The surface this binder covered was mostly one face of a helix on a bacterial acylphosphatase, where acidic side chains lay beside small and hydrophobic ones, with neighbouring strands and loops at the edges. The binder was a nanobody, numbered here sequentially along its chain rather than by an antibody scheme. All structures and effects on binding came from computation, not experiment.

The target sequence: MTATWQIVVHGLVQGVGFRAACVVEARRIGLAGWVRNRRDGTVEAIAHGEAEQLLALCEWMRQGPPGAQVSSCDVDRTWVAELPLKGFEQRASI

The starting nanobody, which served as the first lead: QVQLVESGGGLVQAGGSLRLSCAASGSTSRLYVMGWYRQAPGKQRELVAAISRSGMTTYADSVKGRFTLSRDNAKNTVYLQMNSLKPEDTAVYYCNVLQGTKYWGQGTQVTVSS

This is the structural model for those sequences.
């Protein structure tokens, strides 16, 4: 059973290597999708895979890499991907 | 290496309840997700429920509202409370953890009689 989740972390999450670490972790877990910074100071991931894998990424993102201070993690489990996601990559900030 | 020990299976009448337990030991520092799968004879193993270290859960549609998964992080143990059991819940229930790869317990039989 696969799904696509939007995961948004708040706090001291930009400028700490969060996106690069997230790409490494998501690939290790086996998820497809992407991660980016947002102008509001958050880090956003769109991840696709099995529910267990998605829970694992969420759990990792609540902690983040060394230097991150995550204050909250919002998860939208009803996200609908527009196109099939393949691999996991960093995307341009918005 | 992670070892998983399940307990709590058995025979129960339809409408009854059981509570399964699974304790993890070994290299447990990255047990982000623990859960339960089940396999009925002649069927593929299917996800029943999973729970993250922080308590986020997912449930198969067929068990939502009847089963509750909880986790004791100090003991690296998960508990599956199964209420309102139906004959179609009859299966071998396997504890699992996702830690790079999936690790499985030996399985515990749940049999629900009508």
């Amino acid at each position: 059973m696969t799904a696509t989740w939007q995961i948004v972390v708040h706090g001291l999450v930009q400028g700490v290597g969060f996106r690069a670490a997230c790409v490494v972790e998501a690939r290790r877990i086996g998820l497809a999708g992407w991660v980016r910074n947002r102008r509001d100071g958050t880090v956003e991931a769109i991840a696709h895979g099995e529910a267990e894998q998605l829970l694992a990424l969420c759990e990792w993102m609540r902690q983040g890499p060394p230097g991150a201070q995550v204050s909250s993690c919002d998860v939208d489990r009803t996200w609908v991907a527009e196109l099939p996601l393949k691999g996991f990559e960093q995307r341009a900030s918005i | 290496q992670v070892q998983l020990v399940e307990s709590g299976g058995g025979l129960v009448q339809a409408g009854g309840s059981l509570r399964l337990s699974c304790a993890a030991s070994g290299s447990t520092s990255r047990l982000y997700v623990m859960g339960w799968y089940r396999q009925a004879p002649g069927k593929q193993r299917e996800l029943v429920a999973a729970i993250s270290r922080s308590g986020m859960t997912t449930y198969a549609d067929s068990v939502k509202g009847r089963f509750t998964l909880s986790r004791d992080n100090a003991k690296n143990t998960v508990y599956l409370q199964m209420n309102s059991l139906k004959p179609e819940d009859t299966a071998v229930y396997y504890c699992n953890v996702l830690q790079g790869t999936k690790y499985w317990g030996q399985g515990t039989q749940v049999t629900v009689s009508s």

## Candidate 1

We begin with S54G+M56I+L98I. In CDR2, S54 had hydrogen-bonded to the target's E59 and R62, and M56 had rested on its L55 and C58. In CDR3, L98 had met the target's E52 and Q53. The predicted verdict was a severely impaired binder. No reliable pose emerged, and the blame could not be divided among the changes.

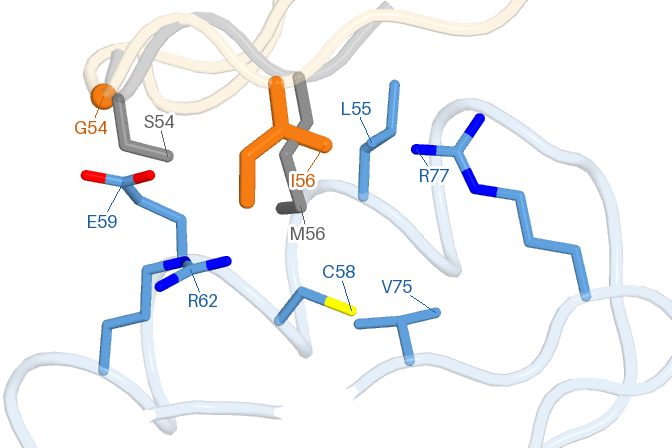
M56I and S54G near the target's L55, C58, E59 and R62, with old side chains gray, new ones orange and target residues blue. Only one of the repeated predictions is pictured each time, with dashes for its possible hydrogen bonds; the discussion ignores those that don't recur across predictions.

## Candidate 2

Next came V33M+K102V. V33, in CDR1, had sat against the target's E52, L55 and A56, while K102, in CDR3, had formed a salt bridge with E52. The computed call was far worse. The model found no convincing placement; crowding by methionine or loss of the charge pair could have been responsible.

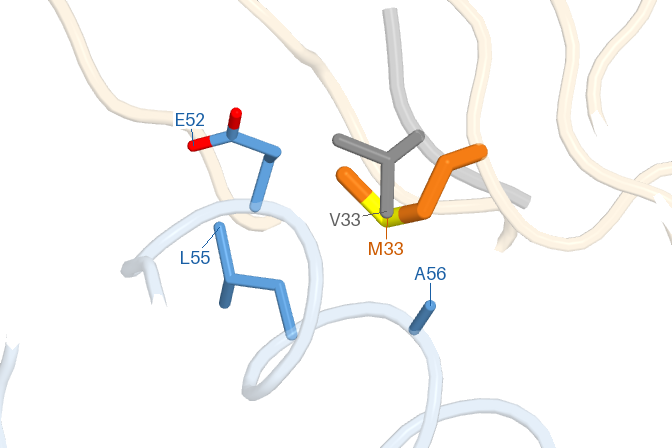
V33M beside the target's E52, L55 and A56.

## Candidate 3

In T57I+Q99Y, the CDR2 threonine had bonded through its backbone to the target's R77, and the CDR3 glutamine had lacked a steady partner. Applied to the current lead, the pair was predicted to be about neutral and was set aside. I57 kept the bond, which needs no particular side chain, and Y99 only grazed the target's R28.

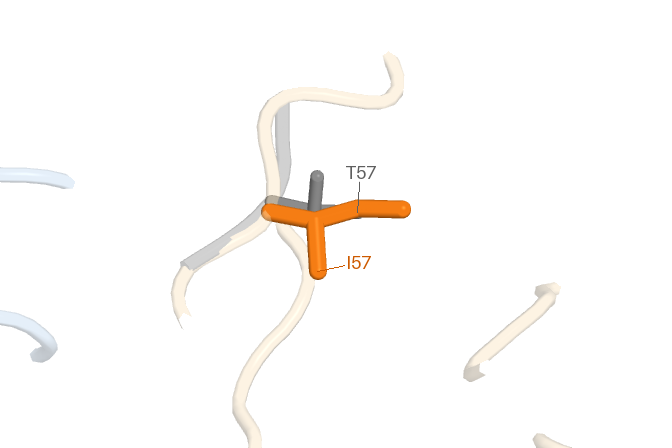
T57I, with no target residue near enough to draw.

## Candidate 4

V33R+T58K replaced the valine on the target's E52, L55 and A56, and a CDR2 threonine on its A51. Predicted affinity fell sharply. No dependable pose remained. Positive charge might seem suited to an acidic helix, but these long side chains probably fitted poorly against its nonpolar parts.

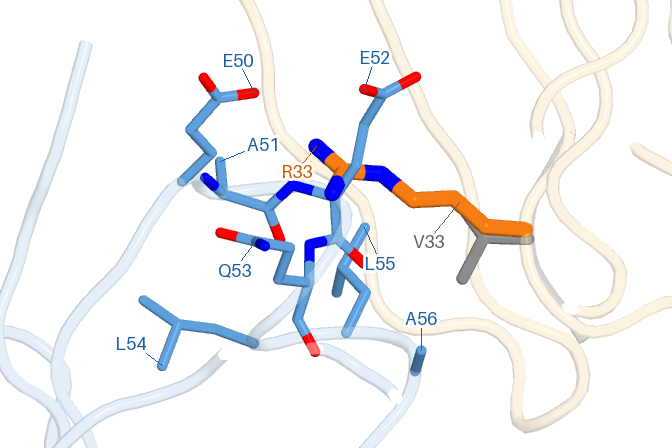
V33R laid onto the earlier design's pose, near the target's E52, L55 and A56.

## Candidate 5

R30F+Y32F+S54P altered CDR1 and CDR2. R30 had paired with the target's E25, close to the like-charged R28; Y32 had leaned on its E59; and S54 had bonded to its E59 and R62. The model judged this a much poorer binder and could not place it confidently. Proline lacks both a hydroxyl and a backbone NH, making it a plausible but unproven culprit.

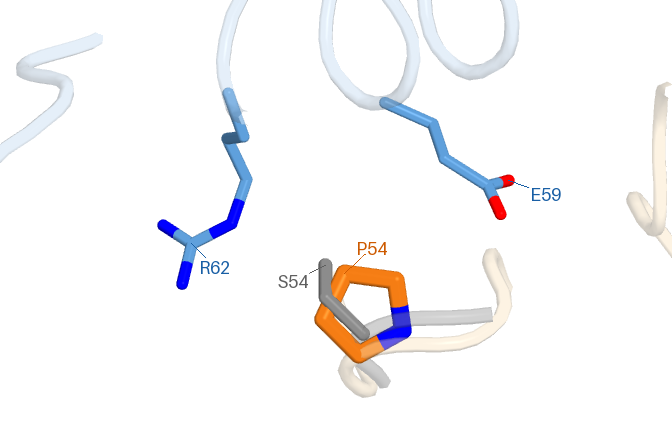
S54P beside the target's E59 and R62.

## Candidate 6

Q99Y was then tried alone, at a position with no lasting target contact. The predicted call was no real difference, and the starting design remained the lead. The tyrosine again just brushed the target's R28, apparently too peripheral to matter.

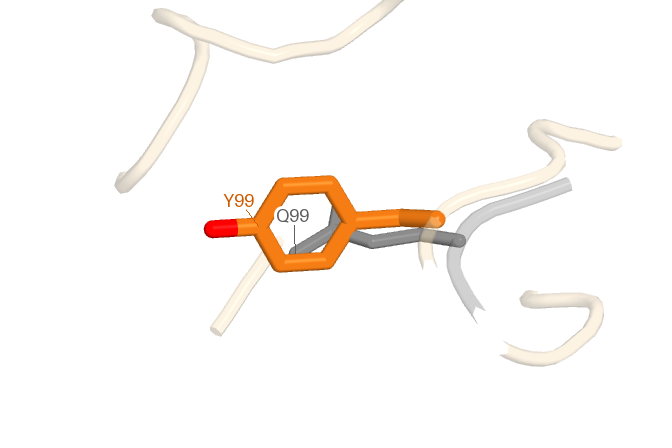
Q99Y, with no target residue within drawing range.

## Candidate 7

R53Y+T57I+Q99Y added to the earlier pair a change at R53, a CDR2 residue lying against the target's E59. The combination was predicted to favor binding and became the current lead. Y53 also lay against E59, and I57 kept its backbone bond. The binder's M56 reached the target's W5, while its N96 lost a hydrogen bond to the target's E52. Both shifts had also occurred in candidate 3, so that comparison pointed to R53Y, though the contacts did not explain why.

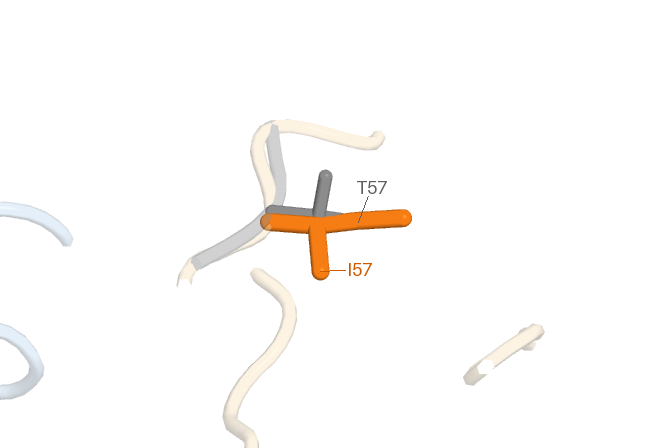
T57I, shown without target residues because none was close enough.

## Candidate 8

Then came A50V+N96L. A50, in CDR2, had only skimmed the target's E52 and L55, and N96, in CDR3, now had no steady partner. Predicted affinity improved, and both changes joined the lead. V50 settled against the target's A51, E52 and L55, L96 met its E52, and the binder's T58 gained a hydrogen bond to the target's R77. The nonpolar side chains probably filled spare room, since even glutamate offers a hydrocarbon stem to rest on.

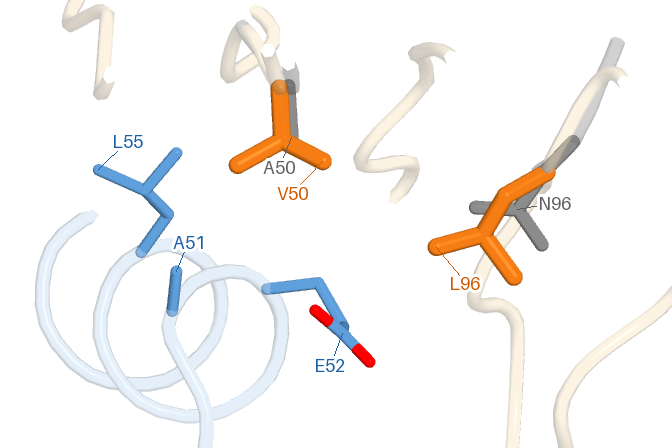
A50V and N96L against the target's A51, E52 and L55.

## Candidate 9

M56I returned on its own. By now the methionine touched the target's W5, L55, C58 and V75. The computed verdict was an impaired binder. Isoleucine retained only L55, suggesting that a shorter, branched side chain could not reach across this hydrophobic patch.

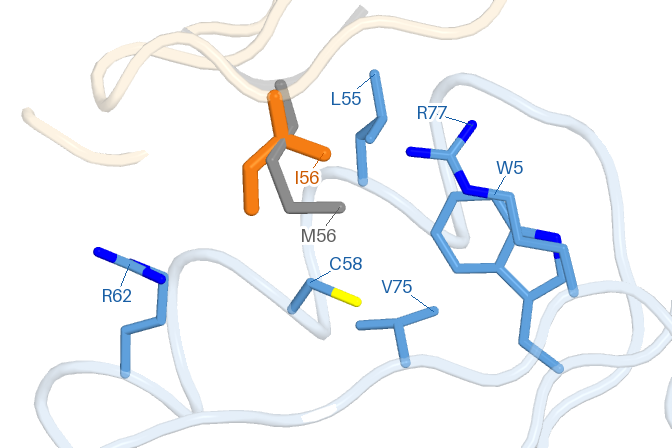
M56I near the target's W5, L55, C58 and V75.

## Candidate 10

V50S changed the valine resting on the target's A51, E52 and L55. The predicted call was far worse. Serine made only glancing contact with E52 and L55, much as alanine had. This supported a need for nonpolar bulk, and a poorly satisfied hydroxyl may have added to the cost.

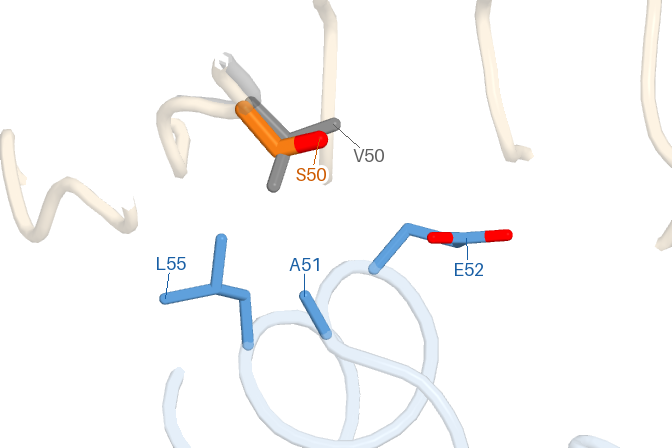
V50S facing the target's A51, E52 and L55.

## Candidate 11

In S52G+T58P+L96Y, the CDR2 serine had touched the target's L55 and bonded to its E59. T58 had touched the target's A51 and bonded to its R77, and L96 had rested on its E52. Together the changes were predicted to disfavor binding strongly. No trustworthy pose was found. Glycine and proline removed hydroxyls and may have distorted CDR2, but neither was tested alone.

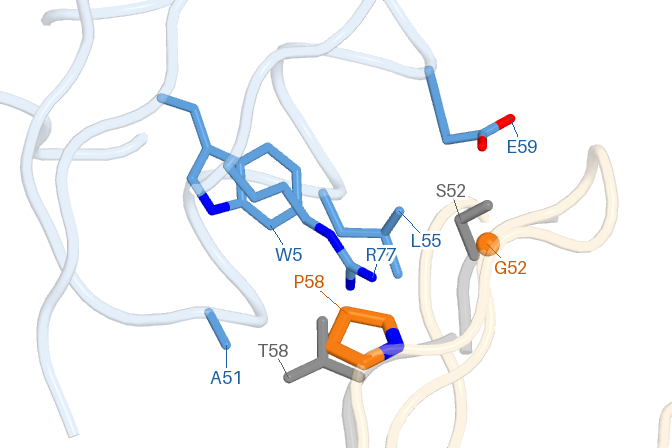
T58P and S52G near the target's A51, L55, E59 and R77.

## Candidate 12

S54K+I57T+L96I followed. S54 had held the target's E59 through backbone and side chain and touched its R62. I57 had made the backbone bond to the target's R77, and L96 had met its E52. Modelled affinity worsened. K54 kept the backbone bond to E59 but formed no salt bridge, T57 lost its bond, and I96 still touched E52. The binder's M56 also left the target's W5, so the cost may have been spread across CDR2.

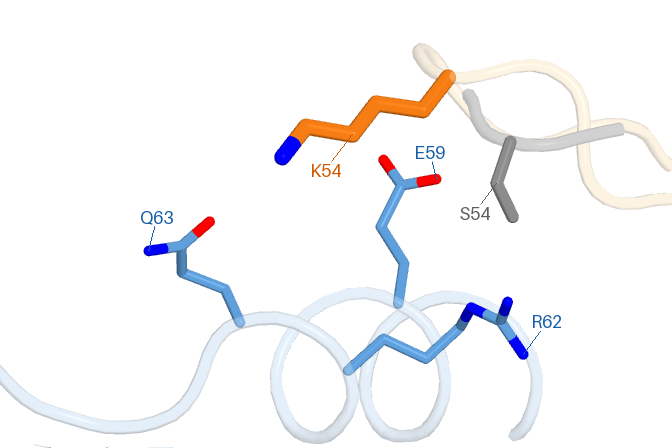
S54K beside the target's E59, R62 and Q63.

## Candidate 13

M56F put an aromatic ring in place of the methionine spanning the target's W5, L55, C58 and V75. The prediction was a greatly impaired binder. Phenylalanine touched only the target's C58 and R62. Taken with isoleucine, this suggested that hydrophobicity was not enough, and that the patch suited a long, flexible, unbranched chain.

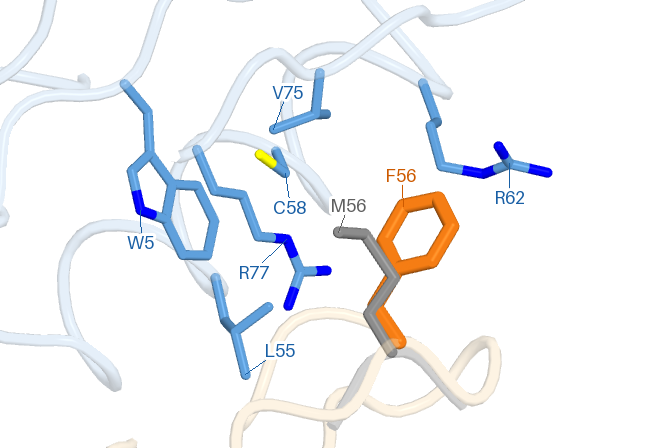
M56F among the target's W5, L55, C58, R62 and V75.

## Candidate 14

In V33A+T58V, V33 had covered the target's E52, L55 and A56, while T58 had touched its A51 and bonded to its R77. The computed call was about the same, so the lead stood. A33 kept only E52, and V58 traded the hydrogen bond for contact with the target's W5 and L55 as well as A51. A loss and a gain may have cancelled.

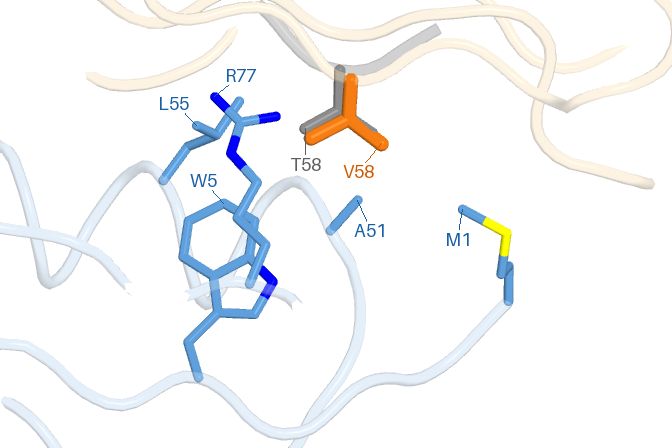
T58V near the target's W5, A51, L55 and R77.

## Candidate 15

Next was Y53F+L96Y+G100R. Y53 now only grazed the target's E59, L96 rested on its E52, and G100, in CDR3, skimmed its R28. Applied to the current lead, the set was predicted to disfavor binding. F53 met E59, Y96 hydrogen-bonded to E52, and R100 paired with the target's E25. However, R100 also approached the positive R28, and the binder's K102 lost its salt bridge to the target's E50. These costs may have outweighed the new bonds.

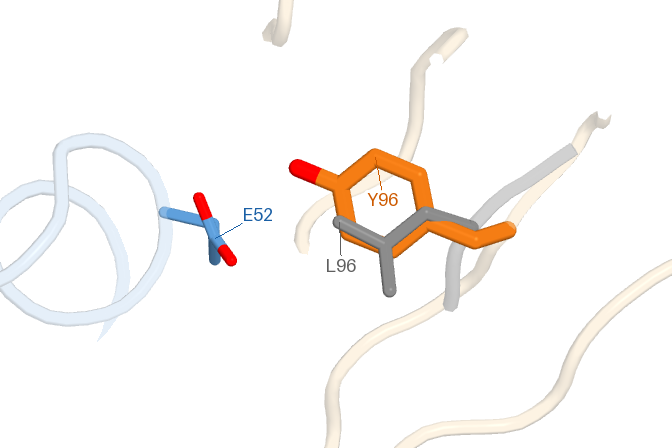
L96Y beside the target's E52.

## Candidate 16

L31Y changed a CDR1 leucine that had no consistent contact in the current lead. Predicted affinity was roughly maintained, and the change was not kept. The tyrosine lay on the target's E59 and W60, but the contacts did not reveal why this brought no benefit.

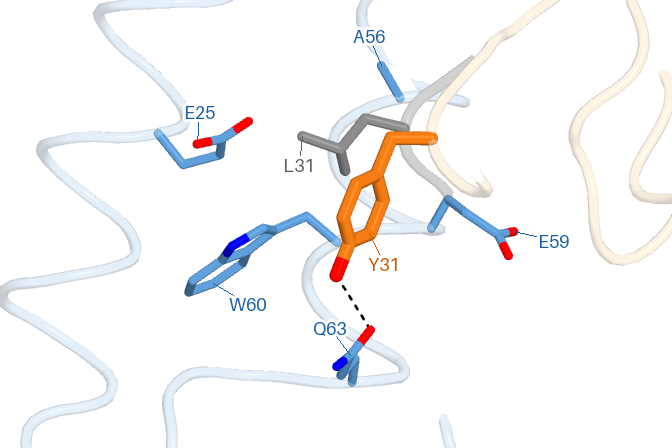
L31Y near the target's E59 and W60.

## Candidate 17

S52N replaced the serine that touched the target's L55 and hydrogen-bonded to its E59. The predicted verdict was an improved binder, and it became the current lead. Asparagine bonded to the backbone of L55 while resting against both L55 and E59. Its longer reach probably secured a firmer anchor, since a helix backbone moves less than a glutamate side chain.

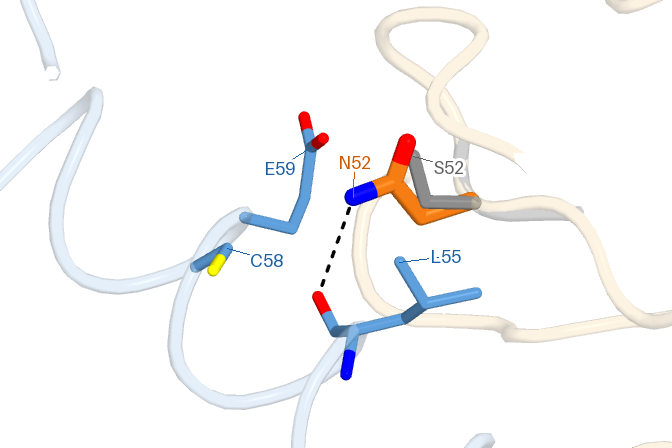
S52N beside the target's L55, C58 and E59.

## Candidate 18

V33I+N52D altered the valine on the target's E52, L55 and A56, and the asparagine bonded to the L55 backbone. The computed call was far worse. The complex had no credible pose. Aspartate would remove the amide donor and bring negative charge beside the target's E59, though crowding by isoleucine could also have contributed.

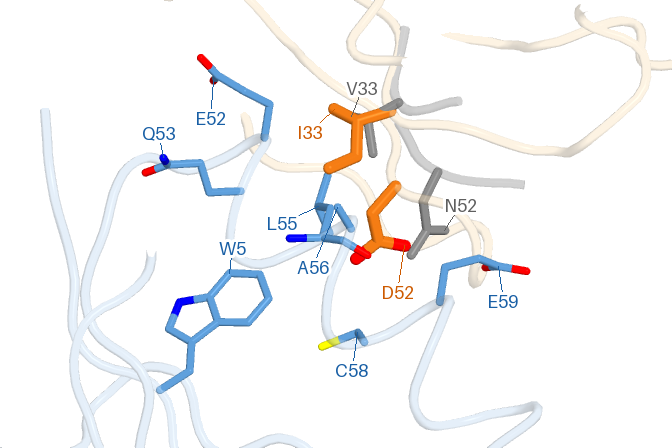
N52D and V33I laid onto the earlier design's pose, near the target's E52, L55, A56 and E59.

## Candidate 19

In L31G+V33R, the leucine had by now come to rest on the target's E59 and W60, and the valine still covered its E52, L55 and A56. The pair was predicted to disfavor binding heavily. Again no pose was reliable. Every enlargement of V33 had ended this way, suggesting tight space, although each came with another change.

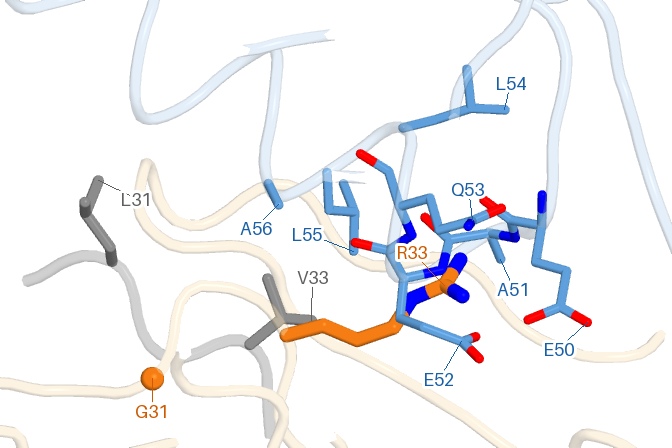
V33R and L31G laid onto the earlier design's pose, near the target's E52, L55 and A56.

## What this surface wanted

The best design was candidate 17, carrying A50V+S52N+R53Y+T57I+N96L+Q99Y. It had a confidently modelled interface and was predicted to bind far better than the start.

Its sequence: QVQLVESGGGLVQAGGSLRLSCAASGSTSRLYVMGWYRQAPGKQRELVAVINYSGMITYADSVKGRFTLSRDNAKNTVYLQMNSLKPEDTAVYYCLVLYGTKYWGQGTQVTVSS

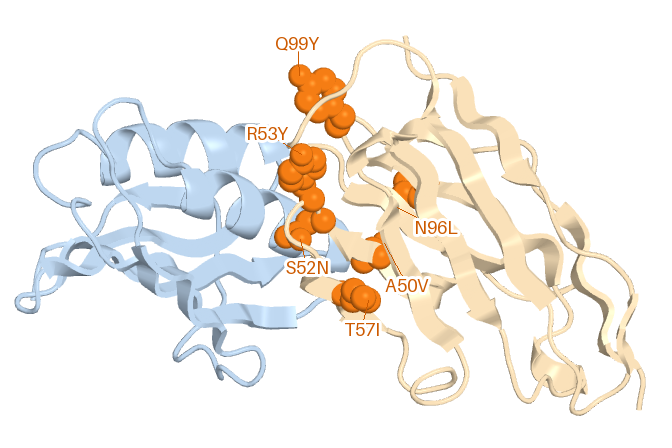
The final complex, with the target pale blue, the binder pale orange and side chains that differ from the start as orange spheres.

The predictions favored close nonpolar packing around the target's A51, E52, L55 and A56. On the binder, that meant valine at 50, a small side chain at 33 and, less certainly, leucine at 96. Methionine at 56 best suited the target's W5, L55, C58 and V75. Tyrosine was preferred to arginine at 53, while positions 57 and 99 seemed tolerant.

Polar contacts surrounded that packing. The predictions favored a neutral asparagine at 52 for the target's L55 backbone, and the best design retained S54 for the target's E59, along with framework Y37 and CDR3 K102 for its E52.

The clearest predicted liabilities were serine at 50 and a branched or aromatic residue at 56. With less certainty, because they came in combinations, the predictions also discouraged bulk at 33, negative charge at 52, glycine or proline at the CDR2 contacts, and adding positive charge merely because the helix was acidic.